Stepwise changes to a minibinder against an archaeal DUF5615 protein

The target was a DUF5615 domain-containing protein from Archaea.

Target sequence: MKFIADENVPLKAIEKLREDMDIKSVIEIKKGMRDLEIVKISSEEKAVIITFDKDFGRLATVSKVKPFGVILLRIQPKSIEYIYKYIKWLIKMNINFNGKLIIARENNIREIKIK

Starting binder: QDEEELERFWEAFADMFQLARRLAEERGADIVDFDFTQDADGNFIFKAELRNPDGRRPPSVRFTVTAKDREEFREKLEAQ

The two are predicted to dock like this:
Amino acid sequence: MKFIADENVPLKAIEKLREDMDIKSVIEIKKGMRDLEIVKISSEEKAVIITFDKDFGRLATVSKVKPFGVILLRIQPKSIEYIYKYIKWLIKMNINFNGKLIIARENNIREIKIK
Amino acid sequence: QDEEELERFWEAFADMFQLARRLAEERGADIVDFDFTQDADGNFIFKAELRNPDGRRPPSVRFTVTAKDREEFREKLEAQ
Repeated sequence: MKFIADENVPLKAIEKLREDMDIKSVIEIKKGMRDLEIVKISSEEKAVIITFDKDFGRLATVSKVKPFGVILLRIQPKSIEYIYKYIKWLIKMNINFNGKLIIARENNIREIKIK
Repeated sequence: QDEEELERFWEAFADMFQLARRLAEERGADIVDFDFTQDADGNFIFKAELRNPDGRRPPSVRFTVTAKDREEFREKLEAQ
């Protein structure tokens, strides 16, 4: 399973996550990548988007090109370690991310079909 | 503290989601949407839609289970 993280996910957390998953940050691909470009990469490469940006929830439903999947983090970004631990835990749950919007909070996990 | 509460939430989700997936598999159905929440009283609320195979009626079934722990959840889930 491939993952692509938006620039609002700390690169140092992404670096730690690479031991457990196939993940890249958009910063490592191209500076200033626009949201629709990220959606297009997600669709073409079958990569699940990880982001703090609520706009990706909207883009998942209204975009002409649909993302492969979206994880919208609605947690407090307390530290790099906290973000790393949360994402690592979420990935271990073996959720089917294909065609799904996952809205992840400290006391709530919600899955919505986008395809 | 907060980290311990989060870990308990994670453990509950892992257990309850696994049980719900097992139920869906036993019925030949898929979980297509879900919502898992812990309320202010510490209860866990799991809402889900199970999609039945093509041609079976109803095409999907929704359920809600509220439970304080894994055992209560399993009992209520099996009664669905």

Nothing here was measured; all structures and outcomes were computed predictions.

1. Due to E3Y/F17M/D35K, the predicted interaction was severely undermined relative to the starting binder, which remained the parent sequence. In the binder's first helix, Tyr3 traded a salt bridge with target Lys85 for packing, and Met17 lost the contact Phe17 had made with target Ile95. On the binder's first strand, Lys35 gave up a hydrogen bond to target Asn108 and put a positive charge beside target Arg110. Any of these could have been costly.

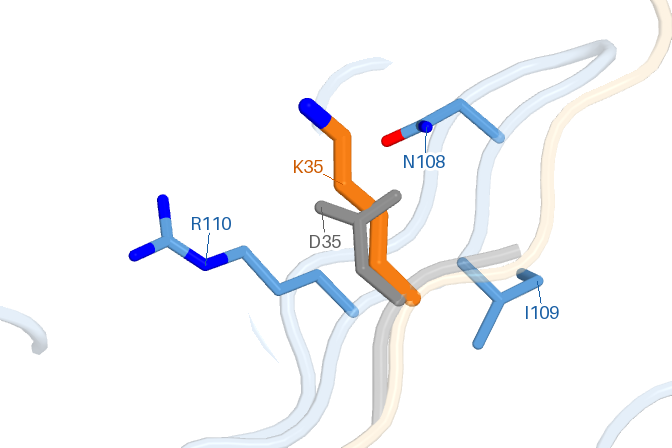
D35K beside target Asn108, Ile109 and Arg110, with the old side chain gray, the new one orange and target residues blue. Here and below, any dashes link polar atoms that lie close in one sampled model; a bond that most other predictions lack is treated as absent in the text.

2. The E3D/L6R variant was predicted to be beneficial and became the parent sequence. The shorter Asp3 lost the salt bridge to target Lys85. Binder Leu6 had rested against target Tyr82, Tyr86 and Glu106, whereas Arg6 kept only Tyr82 and approached the like-charged Lys78. These contacts did not explain the gain, although elsewhere binder Trp10 reached target Lys85 and binder Asp33 formed a hydrogen bond with target Glu111.

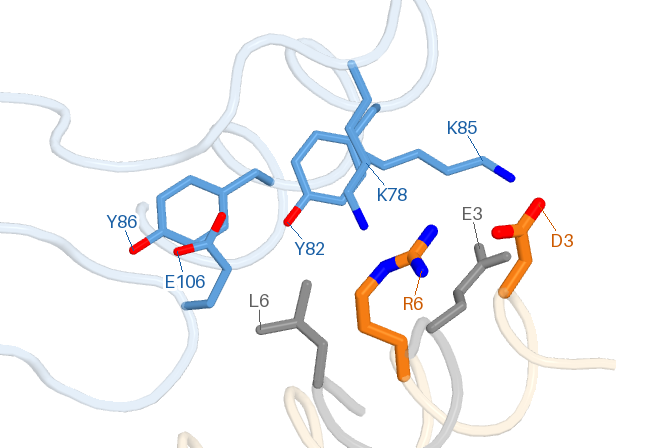
E3D and L6R with target Lys78, Tyr82, Lys85, Tyr86 and Glu106.

3. With E11K/F36I, the modelled complex seemed more loosely bound, and the parent sequence was kept. Binder position 11 only grazed target Trp89 with either charge. Binder Phe36 had paired its backbone with target Ile109, but Ile36 paired with Asn107 instead, and the binder shifted. Disturbed strand pairing was therefore a plausible cause.

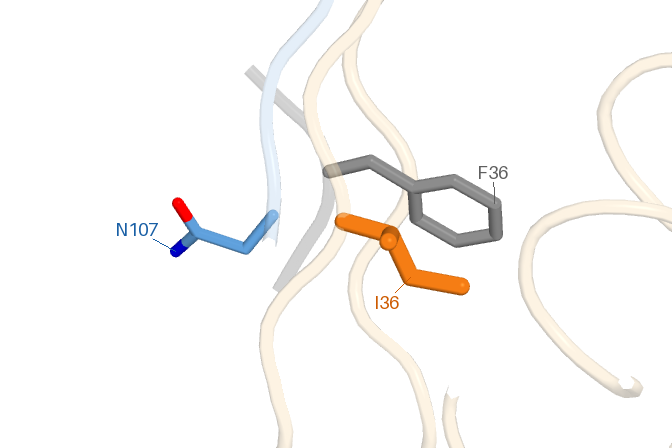
F36I near target Asn107, with the old binder overlaid on the new pose.

4. W10V/F17R/F63I/E75R, compared with the parent sequence, gave equivalent predicted binding and was not adopted. The binder moved, and Val10 touched target Lys92 and Met93 where Trp10 had spanned Tyr82, Lys85, Tyr86 and Trp89. Binder Arg17 exchanged hydrophobic contact with target Met93 and Ile95 for a salt bridge to Glu111, close to the like-charged Lys100. Binder positions 63 and 75 stayed off the interface. Gains and losses may have cancelled.

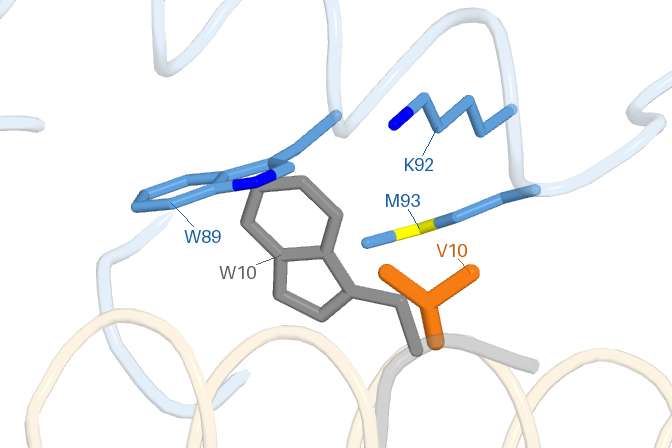
W10V with target Trp89, Lys92 and Met93, the old binder overlaid on the new pose.

5. The predicted effect of W10V/A14R/R21Y was much weaker binding, so the parent sequence stood. Binder Val10 met target Trp89, Lys92 and Met93, while Arg14 touched Met93 as Ala14 had. Binder Tyr21 lost the hydrogen bond from Arg21 to the target's Asn94 backbone and found no replacement in the shifted pose. Since Val10 had just appeared in a neutral variant, the other changes or their combination with it seemed more suspect.

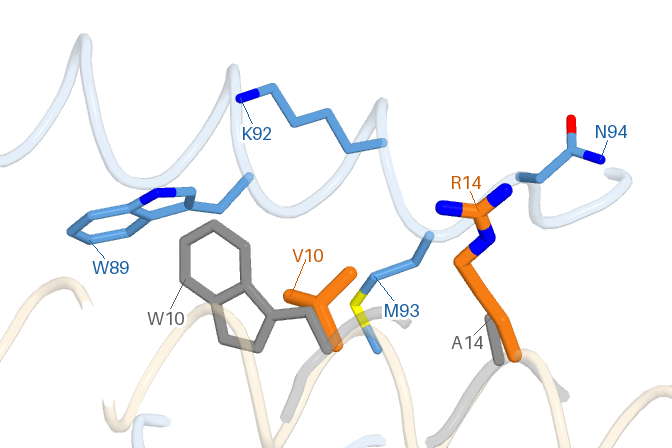
W10V and A14R with target Trp89, Lys92, Met93 and Asn94, the old binder overlaid on the new pose.

6. Due to F13H/V32Q, the computed interaction was greatly undermined, and both changes were dropped. Binder Phe13 had lain against target Trp89 and Ile109; His13 sat against Ile95 and Ile109 as the binder shifted. Binder position 32 was marginal before and after. A polar ring among hydrophobic side chains may have been poorly accommodated, since burying polar groups costs their hydrogen bonds to water.

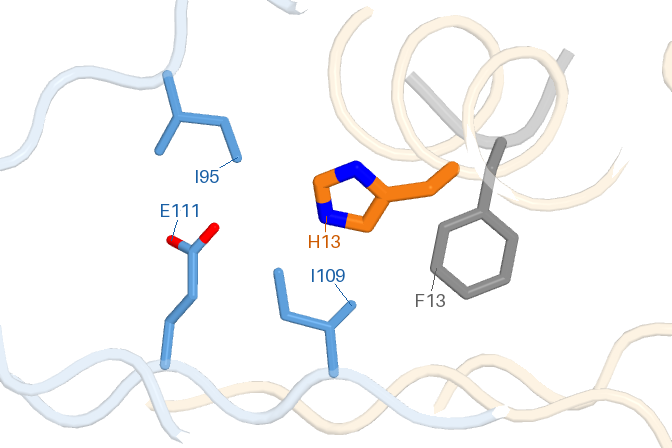
F13H with target Ile95, Ile109 and Glu111, the old binder overlaid on the new pose.

7. The F13M/F17Y/F34W variant was predicted to be highly detrimental and was discarded. In the parent sequence, these phenylalanines together covered target Trp89, Met93, Ile95 and Ile109, and binder Phe34 also paired with the target's Glu111 backbone. The variant could not be placed reliably, so its contacts were unknown. A flexible chain, an added hydroxyl and a larger ring may together have spoiled the hydrophobic fit.

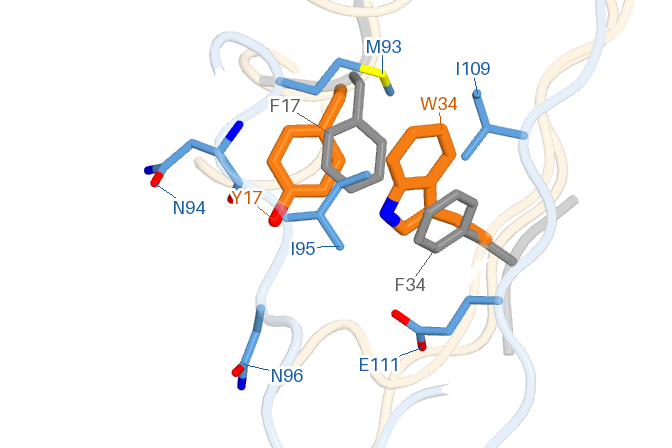
F34W and F17Y near target Met93, Ile95, Ile109 and Glu111, with the variant overlaid on the earlier pose.

8. With W10V/R21F/D35S, the modelled complex seemed far more loosely bound, leaving the parent sequence in place. Again no trustworthy pose emerged. The changes removed binder Trp10 from the target helix, the Arg21 side chain that bonded to target Asn94, and the Asp35 carboxylate that bonded to target Asn108. Their separate costs could not be resolved.

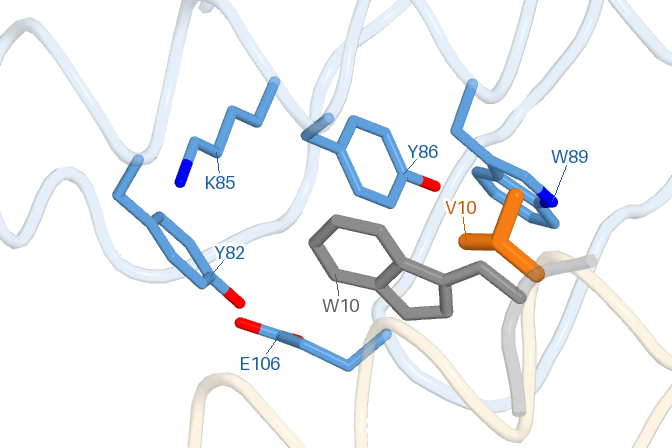
W10V near target Tyr82, Lys85, Tyr86, Trp89 and Glu106, with the variant overlaid on the earlier pose.

9. A14K/Q38A/S60T, set against the parent sequence, gave stronger predicted binding and was carried forward. Binder Lys14 kept the contact Ala14 had with target Met93, which the hydrocarbon stem of lysine can supply. Ala38 retained the backbone pairing of Gln38 with target Asn107 and added hydrogen bonding there, while binder Phe13 gained target Asn107 and Asn108. Binder position 60 stayed out of contact. A small residue at 38 may have let the strand settle against the target loop.

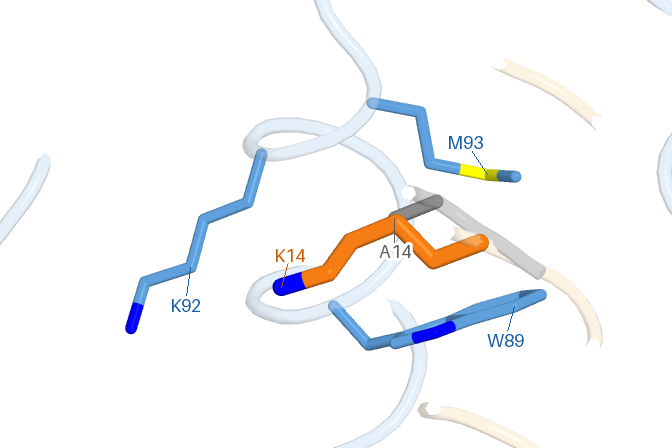
A14K with target Trp89, Lys92 and Met93.

10. The expected effect of F13V/F36L/D39T was stronger binding, and this variant became the parent sequence. Binder Val13 kept target Met93 and Ile109 but released Trp89, Asn107 and Asn108. Leu36 preserved the backbone bonds of Phe36 to target Asn108 and Ile109, and position 39 remained out of contact. Binder Arg6 left target Tyr82 and Lys85 to hydrogen-bond with Asn107 and the Glu106 backbone. Smaller hydrophobic side chains perhaps allowed a better seating.

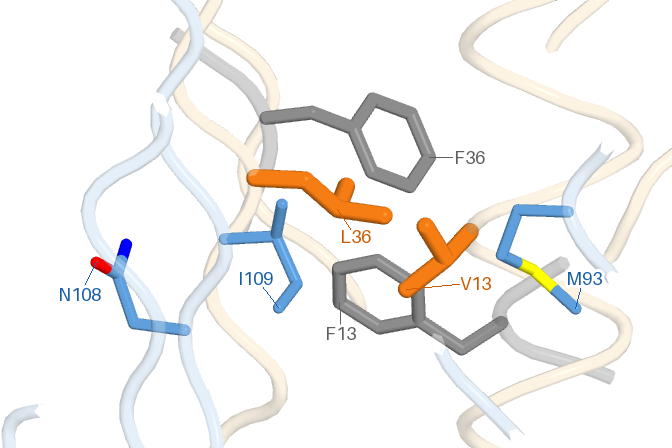
F13V and F36L with target Met93, Asn108 and Ile109, the old binder overlaid on the new pose.

11. Due to R21F/E25D, the predicted interaction was badly undermined, and the parent sequence was retained. Binder Arg21 had by now formed a salt bridge with target Glu111, despite nearby Lys100. Phe21 could not do so and lay against target Asn94 and Ile95. The binder shifted, and its Arg6 lost its hydrogen bonds. As position 25 made no steady contact either way, the lost polar link at 21 was the likelier cause.

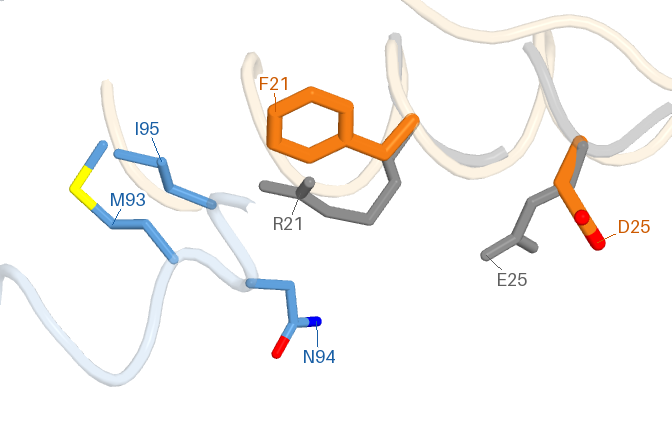
R21F and E25D with target Met93, Asn94 and Ile95, the old binder overlaid on the new pose.

12. The R6I/F9E/D30E variant was computed to be detrimental and was set aside. Binder Ile6 could not replace the hydrogen bonds of Arg6 to target Glu106 and Asn107. Binder Phe9 had covered target Asn107, Asn108 and Ile109, whereas Glu9 merely brushed Asn107. Glu30 kept the salt bridge Asp30 had made with target Lys113, so the losses in the binder helix probably mattered most.

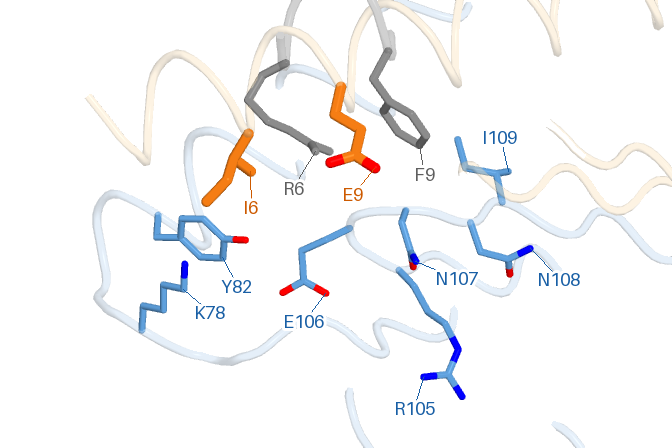
F9E and R6I near target Lys78, Tyr82, Glu106, Asn107, Asn108 and Ile109.

13. With R6A/R21K/L36I, the predicted complex seemed more loosely bound, and the parent sequence stayed. Binder Ala6 lost the bonds to the target's Glu106–Asn107 loop, and Lys21 bonded to the target's Asn94 backbone instead of pairing with Glu111. This time binder Ile36 kept its backbone bonds and added side-chain contact with target Ile109, although binder Trp10 and Val13 lost that residue. Removing the arginines was a plausible source of the decline.

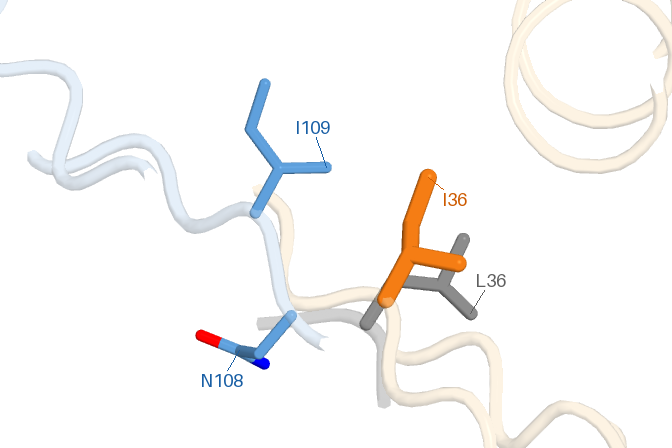
L36I with target Asn108 and Ile109.

14. E4A/F34L, compared with the parent sequence, gave equivalent predicted binding and was not kept. Binder position 4 made no steady contact. Leu34 preserved the backbone pairing of Phe34 with target Glu111 and added side-chain contact, while binder Asp35 lost a salt bridge to target Arg110. An aromatic ring at 34 thus appeared dispensable.

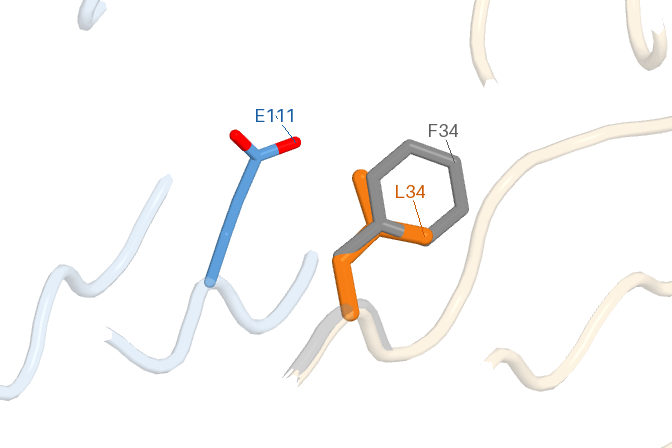
F34L beside target Glu111.

15. The predicted effect of V32L/P53K was neither stronger nor weaker binding, so the parent sequence stood. Binder Leu32 paired with the target's Lys113 backbone just as Val32 had, a bond that needs no particular side chain. Position 53, in a binder loop, stayed clear of the target. The salt bridge from binder Asp30 to target Lys113 disappeared at no evident cost.

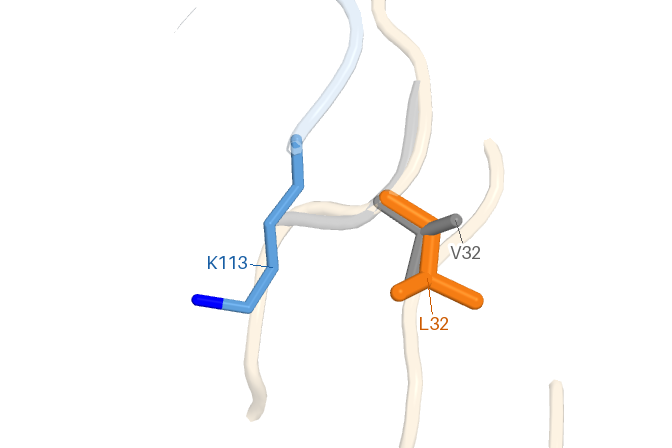
V32L beside target Lys113.

16. Due to I31Y/D35W/A38E, the modelled interaction was sharply undermined, and the variant was dropped. Binder Tyr31 reached target Arg110 and Ile112, where Ile31 had hardly engaged the target. However, Trp35 lost the hydrogen bond of Asp35 to target Asn108 and its salt bridge to Arg110, and Glu38 no longer paired with target Asn107. The binder shifted, suggesting that new contacts at one end of the strand could not offset loosening at the other.

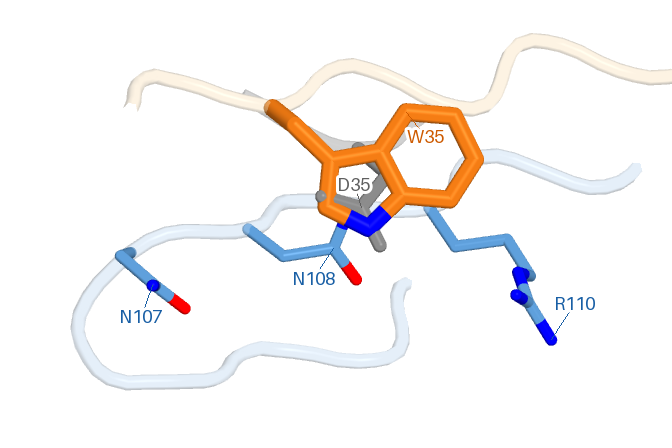
D35W with target Asn107, Asn108 and Arg110, the old binder overlaid on the new pose.

17. The R6H/V13S/F34L variant was predicted to be detrimental and was not adopted. Binder His6 lay against target Tyr82 instead of bonding to the Glu106–Asn107 loop. The small, polar Ser13 kept target Met93 but lost Ile109. Binder Leu34 behaved as in the neutral variant 14, which pointed to the changes at 6 and 13.

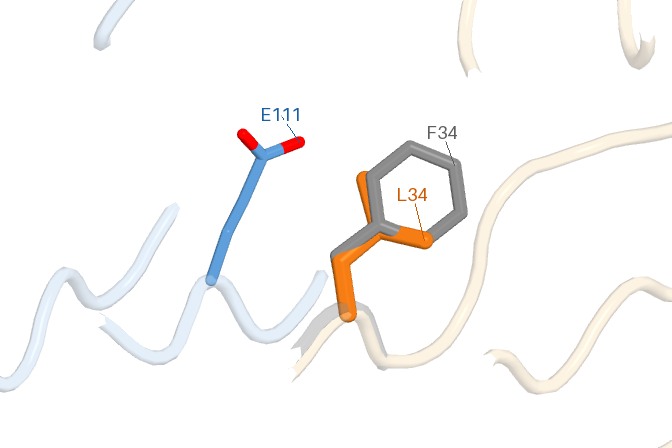
F34L next to target Glu111.

18. With R6L/F34V/A38S, the computed complex seemed more loosely bound, and the parent sequence remained. Binder Leu6 touched target Tyr86 but offered no side-chain hydrogen bonds. Val34 and Ser38 kept their backbone pairing with target Glu111 and Asn107, respectively, while binder Asp35 lost its salt bridge, as in variant 14. The loss of Arg6 was again the leading suspect, though it was never tested alone.

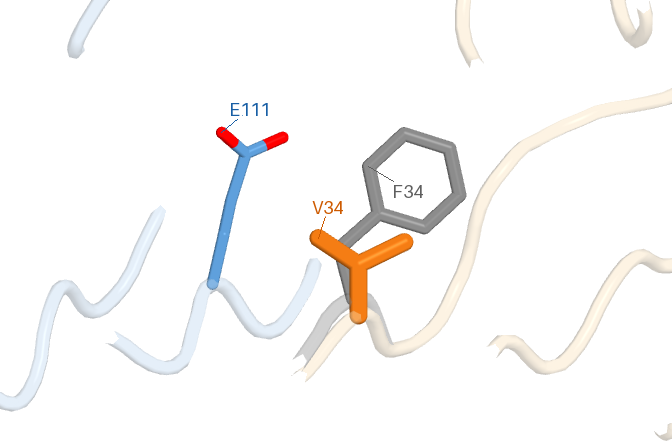
F34V beside target Glu111.

19. W10V/R21Y/V32L/F34L, set against the parent sequence, gave stronger predicted binding and was carried forward. Binder Val10 touched target Trp89, Lys92 and Met93, giving up the reach of Trp10 to Tyr86, Leu90 and Ile109. Binder Arg6 gained target Trp89 while losing Asn107, and binder Phe9 and Val13 gained target Met93 and Ile95, respectively. Tyr21 replaced the salt bridge of Arg21 with hydrogen bonds to target Lys100 and Glu111, removing a like-charge pairing. Leu32 and Leu34 kept their backbone bonds and had been in neutral variants before, which suggested that positions 10 and 21 drove the gain. Yet W10V and R21Y had fared badly alongside A14R in variant 5, so their value probably depended on the surrounding sequence.

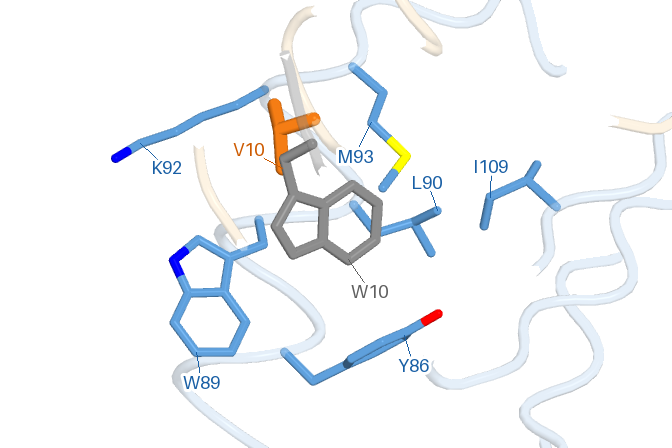
W10V with target Tyr86, Trp89, Leu90, Lys92, Met93 and Ile109.

Variant 19 was the best design overall, combining its changes with those of variants 2, 9 and 10. It was predicted to bind far better than the starting binder, with a confidently modelled interface.

Final binder: QDDEERERFVEAVKDMFQLAYRLAEERGADILDLDLTATADGNFIFKAELRNPDGRRPPTVRFTVTAKDREEFREKLEAQ

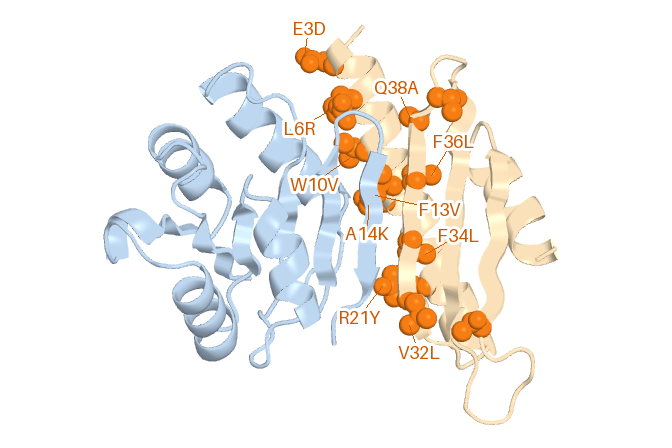
The whole final complex, with the target pale blue, the binder pale orange and side chains that differ from the start as orange spheres.

The predictions favored a binder helix covering the target's hydrophobic Trp89, Met93, Ile95 and Ile109. Binder Phe9 and Phe17 supplied large rings, with compact valines at 10 and 13, although Val10 accompanied a gain only in the remodelled interface. Polar residues flanked this patch: binder Asp3 paired with target Lys85, Arg6 bonded to the target's Glu106 backbone, Lys14 lay against target Met93 and Asn94, and Tyr21 bridged target Lys100 and Glu111.

They also favored a binder strand, residues 32 to 38, paired through its backbone with target Asn107 to Lys113. Leucine suited binder positions 32, 34 and 36, alanine suited 38, and Asp33, Asp35 and Thr37 offered polar partners to target Arg110 and Asn108.

The predictions disfavored variants that replaced binder Arg6 or Asp35, or that carried a charge at 9, a polar residue at 13, phenylalanine at 21, tryptophan at 34, isoleucine at 36 or glutamate at 38. Because changes always came in groups, each of these preferences remained an inference.